# Shaping a minibinder for a BON domain-containing protein

The starting design is a helical, 93-residue minibinder that rests mainly through helices 1 and 2 on a BON domain-containing protein from Actinomycetota.

Starting design: SQETTDILVEILGYLERAMEEDIAEKPDKPEVTARFIINILFLVLVLKEISDAEEVREIIRRMAEIARRHLREHEVSEETRKKLERVIRKVLQ

Target: MSNATWSVTGVLSDFIEDSRRAEMHVTVDDGVIVMYLRLDNSDTANSVLEAARNLAGERVTATGQIEPHTDAKLRSPYFLSPSTLVTA

A model of the two together, with the target as the first chain:
């Protein structure tokens, strides 16, 4: 059984962590495109969160999988959460 | 695979509805809505590579038309207009 897998490579241009959320931004196409990636859901490993914290400003590759969406309440562009994050 | 395509169709349909709802909920904030649409279309750029099925392409075309309609019906900053027009072209490639 295969799952849909996504990948994005770009500059980790921001990392935001507060009491309610954690997220990172990956800037692609020379800053024109910004991907917003969620780090505060149950699928994000602590190692990914630590990597995001430490790799700000670096070029990275983030990967993850998409799952069938069963919650109609999700209204956020923070839909994708990476399962791996490494330097590019 | 058709299983992968079905998952993607569901996700894209959800994102299409999110675009429509944001436009309807914020008629007095077209700049904010345009930036939301840009962010949705960034997601589509990543997701479209998962499947080239016609079902997927049809949803993406509808999402692009929603974005073009927003640009026709509202004023947004020139920076936002250029960015949105660029990402619309990219999702349709």
């Amino acid at each position: 059984m295969s799952n849909a897998t996504w990948s994005v490579t770009g500059v980790l241009s921001d990392f935001i962590e507060d009491s309610r959320r954690a997220e990172m931004h990956v800037t692609v196409d020379d800053g024109v495109i910004v991907m917003y990636l969620r780090l505060d859901n149950s699928d994000t490993a602590n190692s990914v969160l630590e990597a995001a914290r430490n790799l700000a400003g670096e070029r990275v590759t983030a990967t993850g999988q998409i799952e069938p969406h069963t919650d109609a309440k999700l209204r956020s562009p923070y839909f994708l959460s990476p399962s791996t994050l490494v330097t590019a | 695979s058709q299983e992968t395509t079905d998952i993607l169709v569901e996700i894209l349909g959800y994102l299409e509805r999110a675009m429509e709802e944001d436009i309807a909920e914020k008629p007095d904030k077209p700049e904010v809505t345009a930036r939301f649409i840009i962010n949705i279309l960034f997601l589509v750029l990543v997701l479209k590579e998962i499947s080239d099925a016609e079902e997927v392409r049809e949803i993406i075309r509808r999402m692009a038309e929603i974005a073009r309609r927003h640009l026709r019906e509202h004023e947004v900053s020139e920076e936002t207009r250029k960015k949105l027009e660029r990402v619309i072209r990219k999702v349709l490639q």

Binder helix 2 covers target strand residues including Trp6 and Ile33 to Tyr36, while helix 1 meets the target loop around Ile66. On helix 4, binder Lys90 pairs with target Asp29. All structures and outcomes here are computed, not measured.

## p.Phe42Ala and p.Leu45Val

Are these binder substitutions harmful or helpful? Helpful, by prediction, and both enter the current lead. The smaller helix 2 side chains only graze target Ile33, which binder Val87 now reaches. Less bulk may allow closer seating, though neither substitution is tested alone.

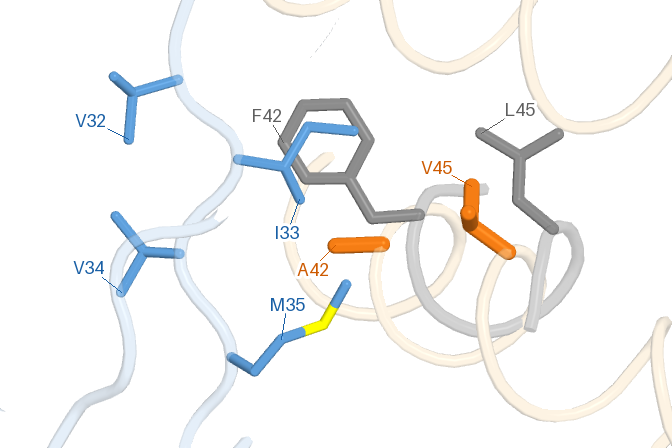
Binder p.Phe42Ala and p.Leu45Val, old side chains gray and new orange, beside target Val32 to Met35 in blue. The close-ups each come from a single predicted structure, whose polar contacts are dashed; the text follows the consensus of the predictions, so the two can differ.

## p.Ser1Leu and p.Ile11Trp

Is this variant a stronger or weaker binder than the current lead? Far weaker, as modelled, with no reliable placement. Binder Ser1 only brushes the target, whereas Ile11 rests on target Ile66. Crowding by tryptophan is plausible but unproven.

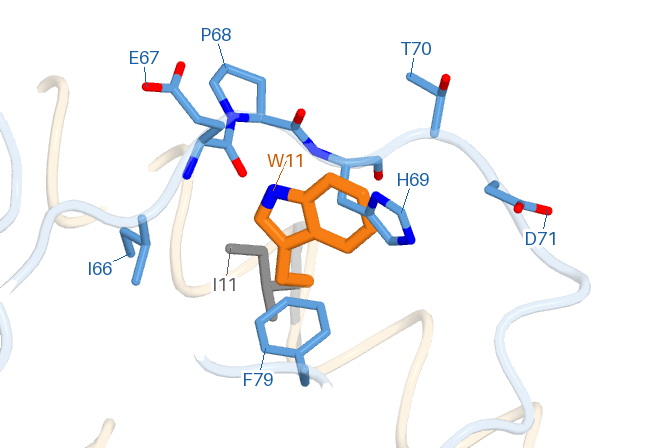
Binder p.Ile11Trp, overlaid on the earlier pose, near target Ile66 to Asp71 and Phe79.

## p.Val46Trp

With p.Val46Trp, would the binder hold on more firmly? No, far less firmly, in the prediction. Binder Val46 nestles among target Trp6, Val8, Met35 and Leu80. The variant has no dependable pose, suggesting that an indole ring overfills this hydrophobic pocket.

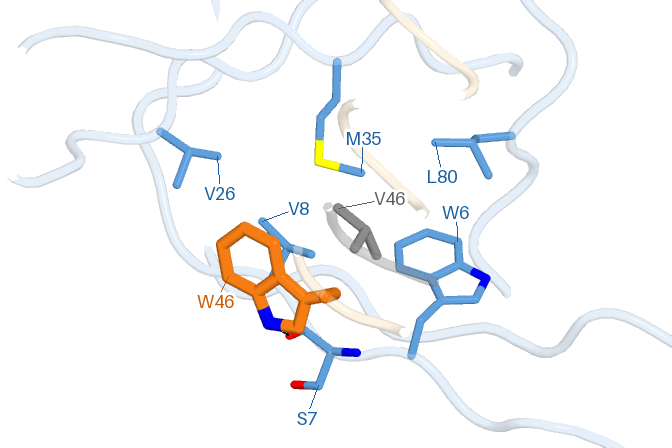
Binder p.Val46Trp among target Trp6, Val8, Met35 and Leu80.

## p.Ile50Asn

Does p.Ile50Asn make the binder less sticky? Yes, it is expected to be less sticky. Isoleucine lies against target Ala4, Thr5, Trp6 and Ile66. Asparagine instead hydrogen-bonds to the target's Thr5 backbone, apparently too little compensation for the lost nonpolar packing.

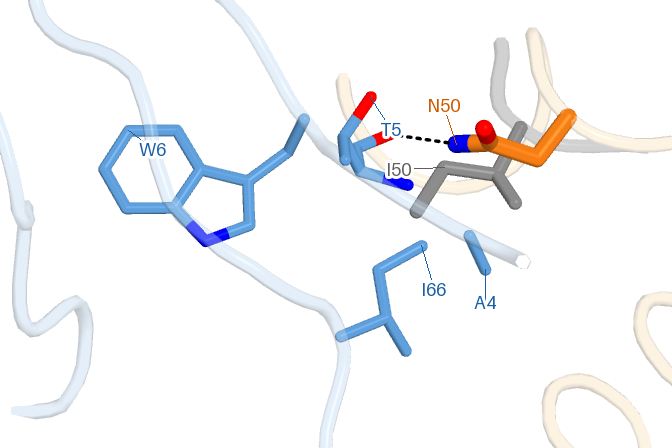
Binder p.Ile50Asn beside target Ala4, Thr5, Trp6 and Ile66.

## p.Ile40Val

On a budget reserved for improved binding, does p.Ile40Val qualify? It qualifies; predicted binding rises, and the substitution is kept. Isoleucine has no steady target contact, and valine only skims target Pro77. The benefit may be indirect, since neighbouring binder Asn39 gains a hydrogen bond to target Tyr78.

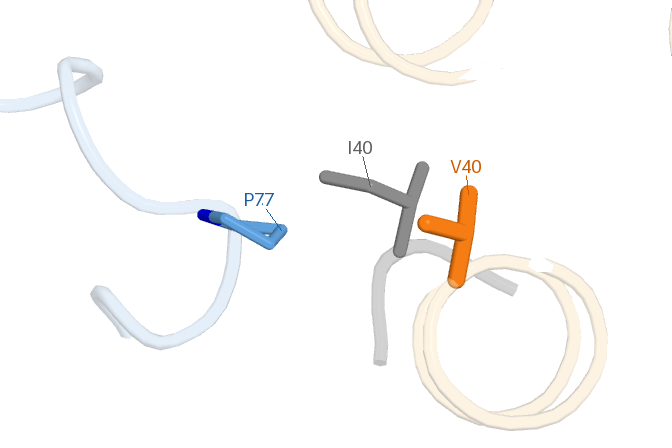
Binder p.Ile40Val near target Pro77.

## p.Arg86Trp

Is p.Arg86Trp harmful or helpful? Very helpful, by prediction, and it joins the current lead. This helix 4 arginine forms a salt bridge with target Asp29 and touches Val32. Tryptophan instead covers target Val28, Gly31 and Ile33 and hydrogen-bonds to Asp30. A broad ring with a polar NH seems well suited to this partly nonpolar patch.

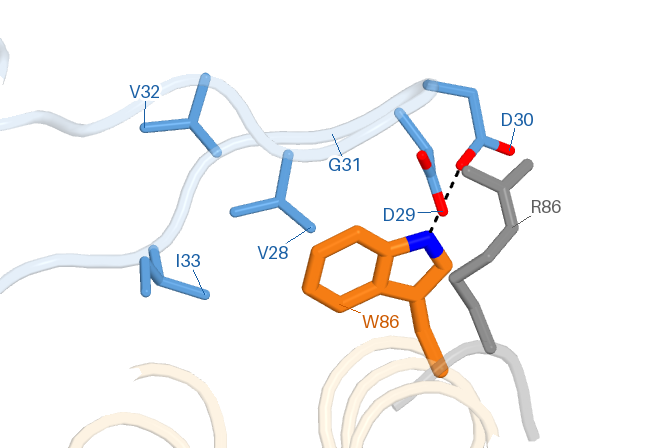
Binder p.Arg86Trp beside target Val28 to Ile33.

## p.Ile7Tyr and p.Asn39Asp

Does this pair give a stronger or weaker binder? Weaker, as computed. Binder Tyr7 gains a hydrogen bond to the target's Ile66 backbone but loses target Ala4. Binder Asp39 keeps target Tyr36 but loses both packing and hydrogen bonding with Tyr78. Either the bulk or the new charge could be responsible.

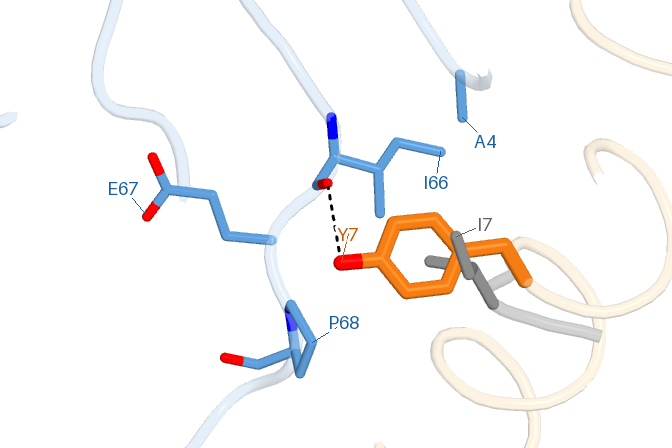
Binder p.Ile7Tyr beside target Ala4 and Ile66 to Pro68.

## p.Tyr14Gln

Would p.Tyr14Gln give a firmer hold? No, the modelled hold is looser. On helix 1, tyrosine spans target His69 and Pro77. Glutamine hydrogen-bonds to the His69 backbone but leaves Pro77, as do binder Leu15, Ala18 and Phe36. The ring probably helps organize packing around that proline.

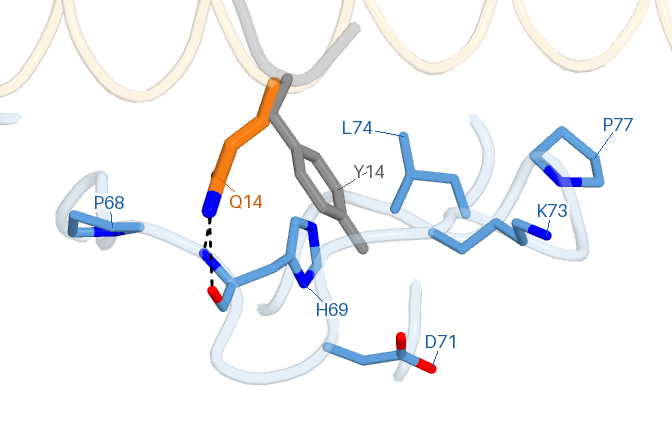
Binder p.Tyr14Gln near target Pro68, His69 and Pro77.

## p.Leu47Gly

Does the binder become less sticky with p.Leu47Gly? Yes, much less, by prediction. Leucine lightly touches target Trp6 and Ile66, and glycine grazes only Trp6. That small difference hardly explains the drop; glycine may destabilize helix 2 or leave a cavity.

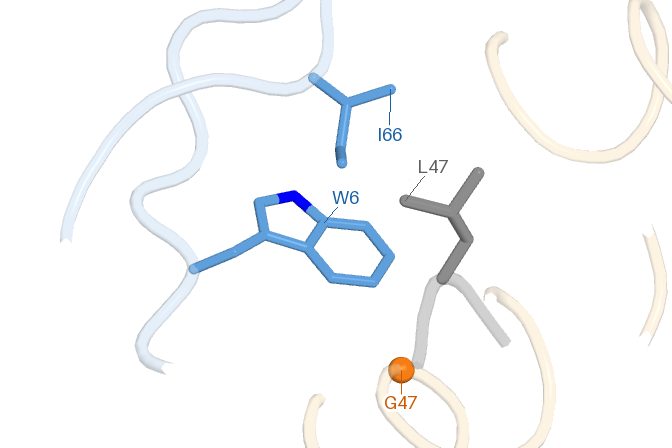
Binder p.Leu47Gly near target Trp6 and Ile66.

## p.Leu8Lys

If only gains merit funding, does p.Leu8Lys qualify? It doesn't; computed binding falls sharply. This helix 1 leucine just reaches target Ile66, while lysine lies against target Trp6, and binder Ile50 loses target Thr5. A charge may be poorly tolerated in these hydrophobic surroundings.

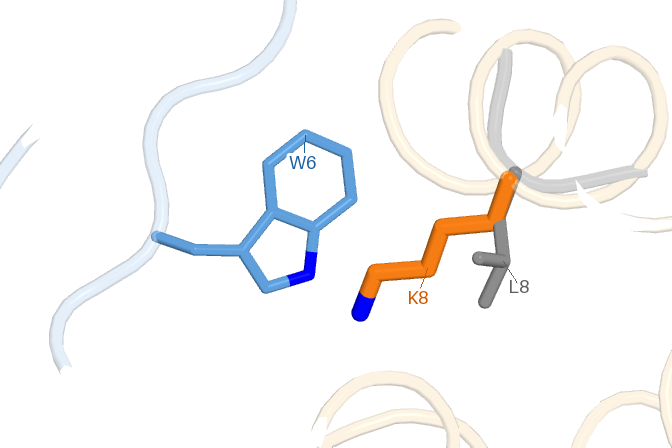
Binder p.Leu8Lys near target Trp6, with the old binder overlaid on the new pose.

## p.Asn39Tyr and p.Val45Ile

Is this combination harmful or helpful? Harmful, the prediction suggests. Binder Tyr39 keeps target Tyr36 and Tyr78, now hydrogen-bonding to the latter's backbone, and binder Ile45 still meets target Ile33. Other contacts with target Pro77 and Tyr78 disappear, perhaps displaced by added bulk from either substitution.

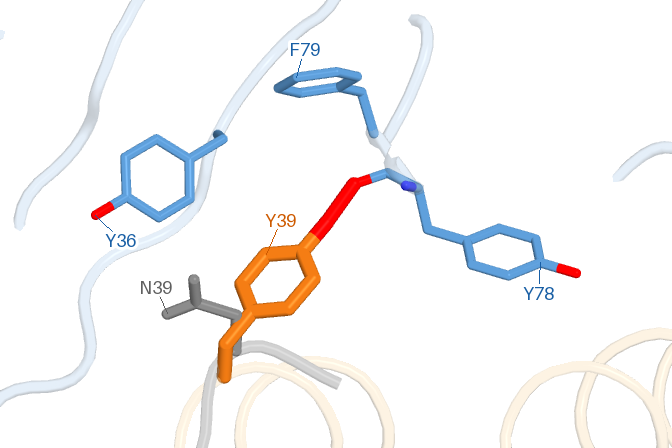
Binder p.Asn39Tyr beside target Tyr36, Tyr78 and Phe79.

## p.Ala42Leu and p.Lys83Val

Is this variant stronger or weaker than the current lead? Far weaker, by prediction, with no trustworthy pose. Binder Ala42 fits against target Ile33, and binder Lys83 hydrogen-bonds to the target's Val32 backbone. Leucine may crowd the strand, and valine's side chain cannot make that bond; their effects are not separated.

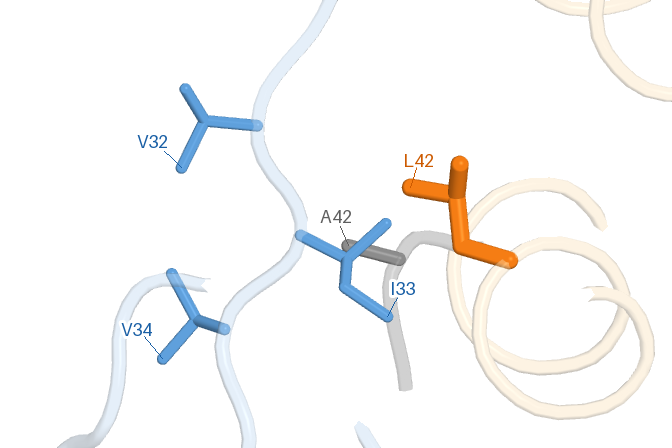
Binder p.Ala42Leu beside target Val32, Ile33 and Val34.

## p.Lys90Gln

Would the binder grip more firmly with p.Lys90Gln? No, less firmly, as modelled. Lysine's salt bridge to target Asp29 gives way to faint contact with Val28 and Asp29. A neutral amide apparently cannot replace the charge pairing.

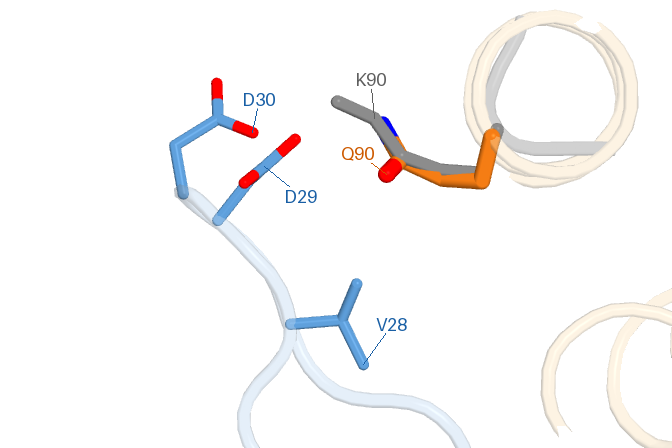
Binder p.Lys90Gln near target Val28, Asp29 and Asp30.

## p.Ile7Trp

Does p.Ile7Trp reduce stickiness? Yes, predicted stickiness drops greatly. Isoleucine fits against target Ala4, Ile66 and Pro68, while tryptophan retains only Pro68. Salt bridges form with target Arg75 as packing on Pro77 recedes, suggesting that the large ring shifts helix 1.

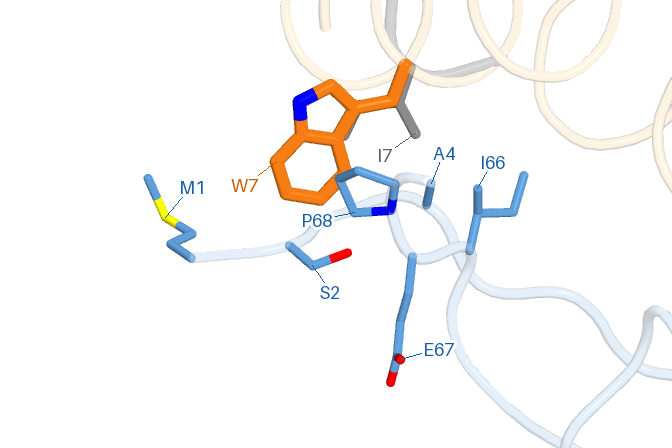
Binder p.Ile7Trp near target Ala4, Ile66 and Pro68.

## p.Lys90Tyr

Does p.Lys90Tyr earn a place in a budget for tighter binders? It doesn't; expected binding falls steeply. Tyrosine leans on target Val28 but forfeits the Asp29 salt bridge. Glutamine also loses that bridge at less cost, so the ring's bulk may add a penalty.

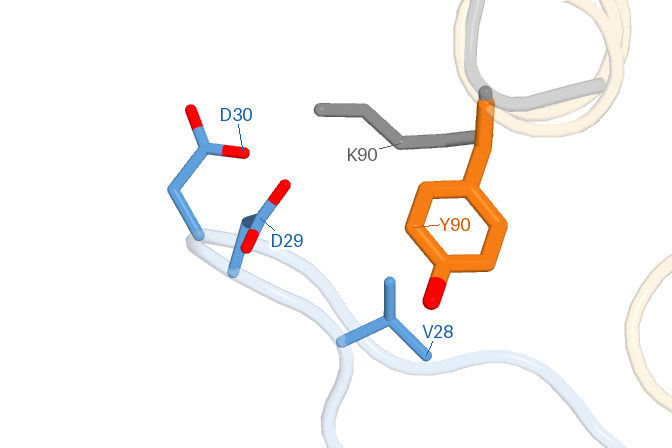
Binder p.Lys90Tyr beside target Val28, Asp29 and Asp30.

## p.Val40Met and p.Ala42Ile

Are these substitutions harmful or helpful? Very harmful, as computed. Binder Met40 gives up valine's packing on target Tyr78 and merely brushes Pro77, while binder Ile42 still meets target Ile33. Either larger side chain could disturb how helix 2 sits.

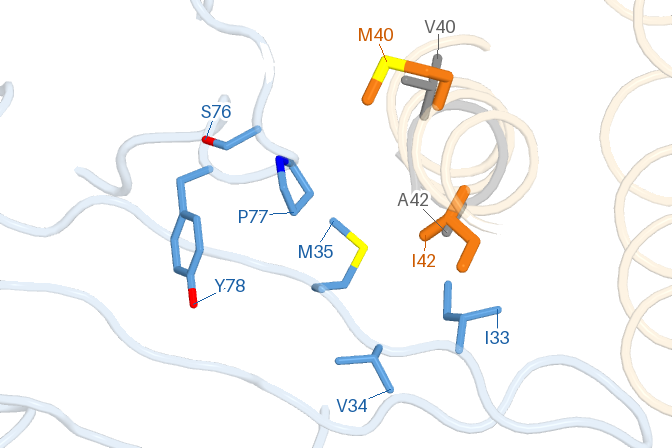
Binder p.Val40Met and p.Ala42Ile near target Ile33 to Met35 and Ser76 to Tyr78.

## What the target wants

The best design overall carries p.Ile40Val, p.Phe42Ala, p.Leu45Val and p.Arg86Trp. It is predicted to bind far better than the start, with a confidently modelled interface.

Final design: SQETTDILVEILGYLERAMEEDIAEKPDKPEVTARFIINVLALVVVLKEISDAEEVREIIRRMAEIARRHLREHEVSEETRKKLEWVIRKVLQ

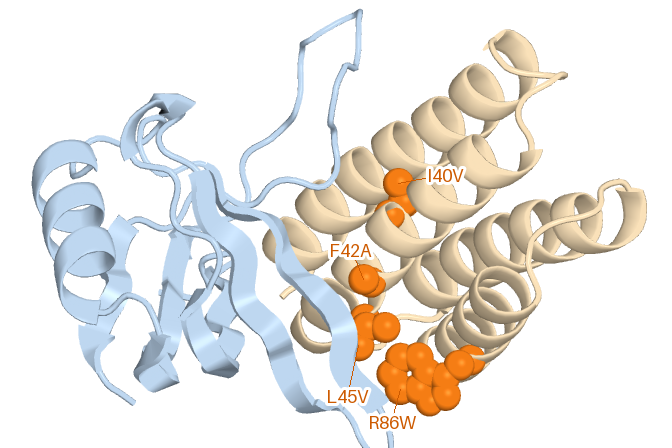
The final complex, with the target pale blue, the binder pale orange and substituted side chains as orange spheres.

The predictions favor moderately sized aliphatic side chains at the binder's hydrophobic contacts: Ile7, Ile11 and Ile50 around target Ile66, and binder Leu43 and Val46 on target Met35. Binder Tyr14, Phe36, Asn39 and Val40 engage the target's Pro77–Tyr78 loop through packing and a hydrogen bond. Small residues seem preferable at binder positions 42 and 45, though that evidence comes only from paired substitutions. On helix 4, the predictions favor tryptophan at 86, against target Val28 and Ile33, and a positive charge at binder position 90, facing target Asp29.

They disfavor large rings at binder positions 7 and 46, loss of the lysine at 90, and trading the packing of Tyr14 or Ile50 for a backbone hydrogen bond. They also favor keeping binder Leu8 and Leu47, even though both scarcely reach the target.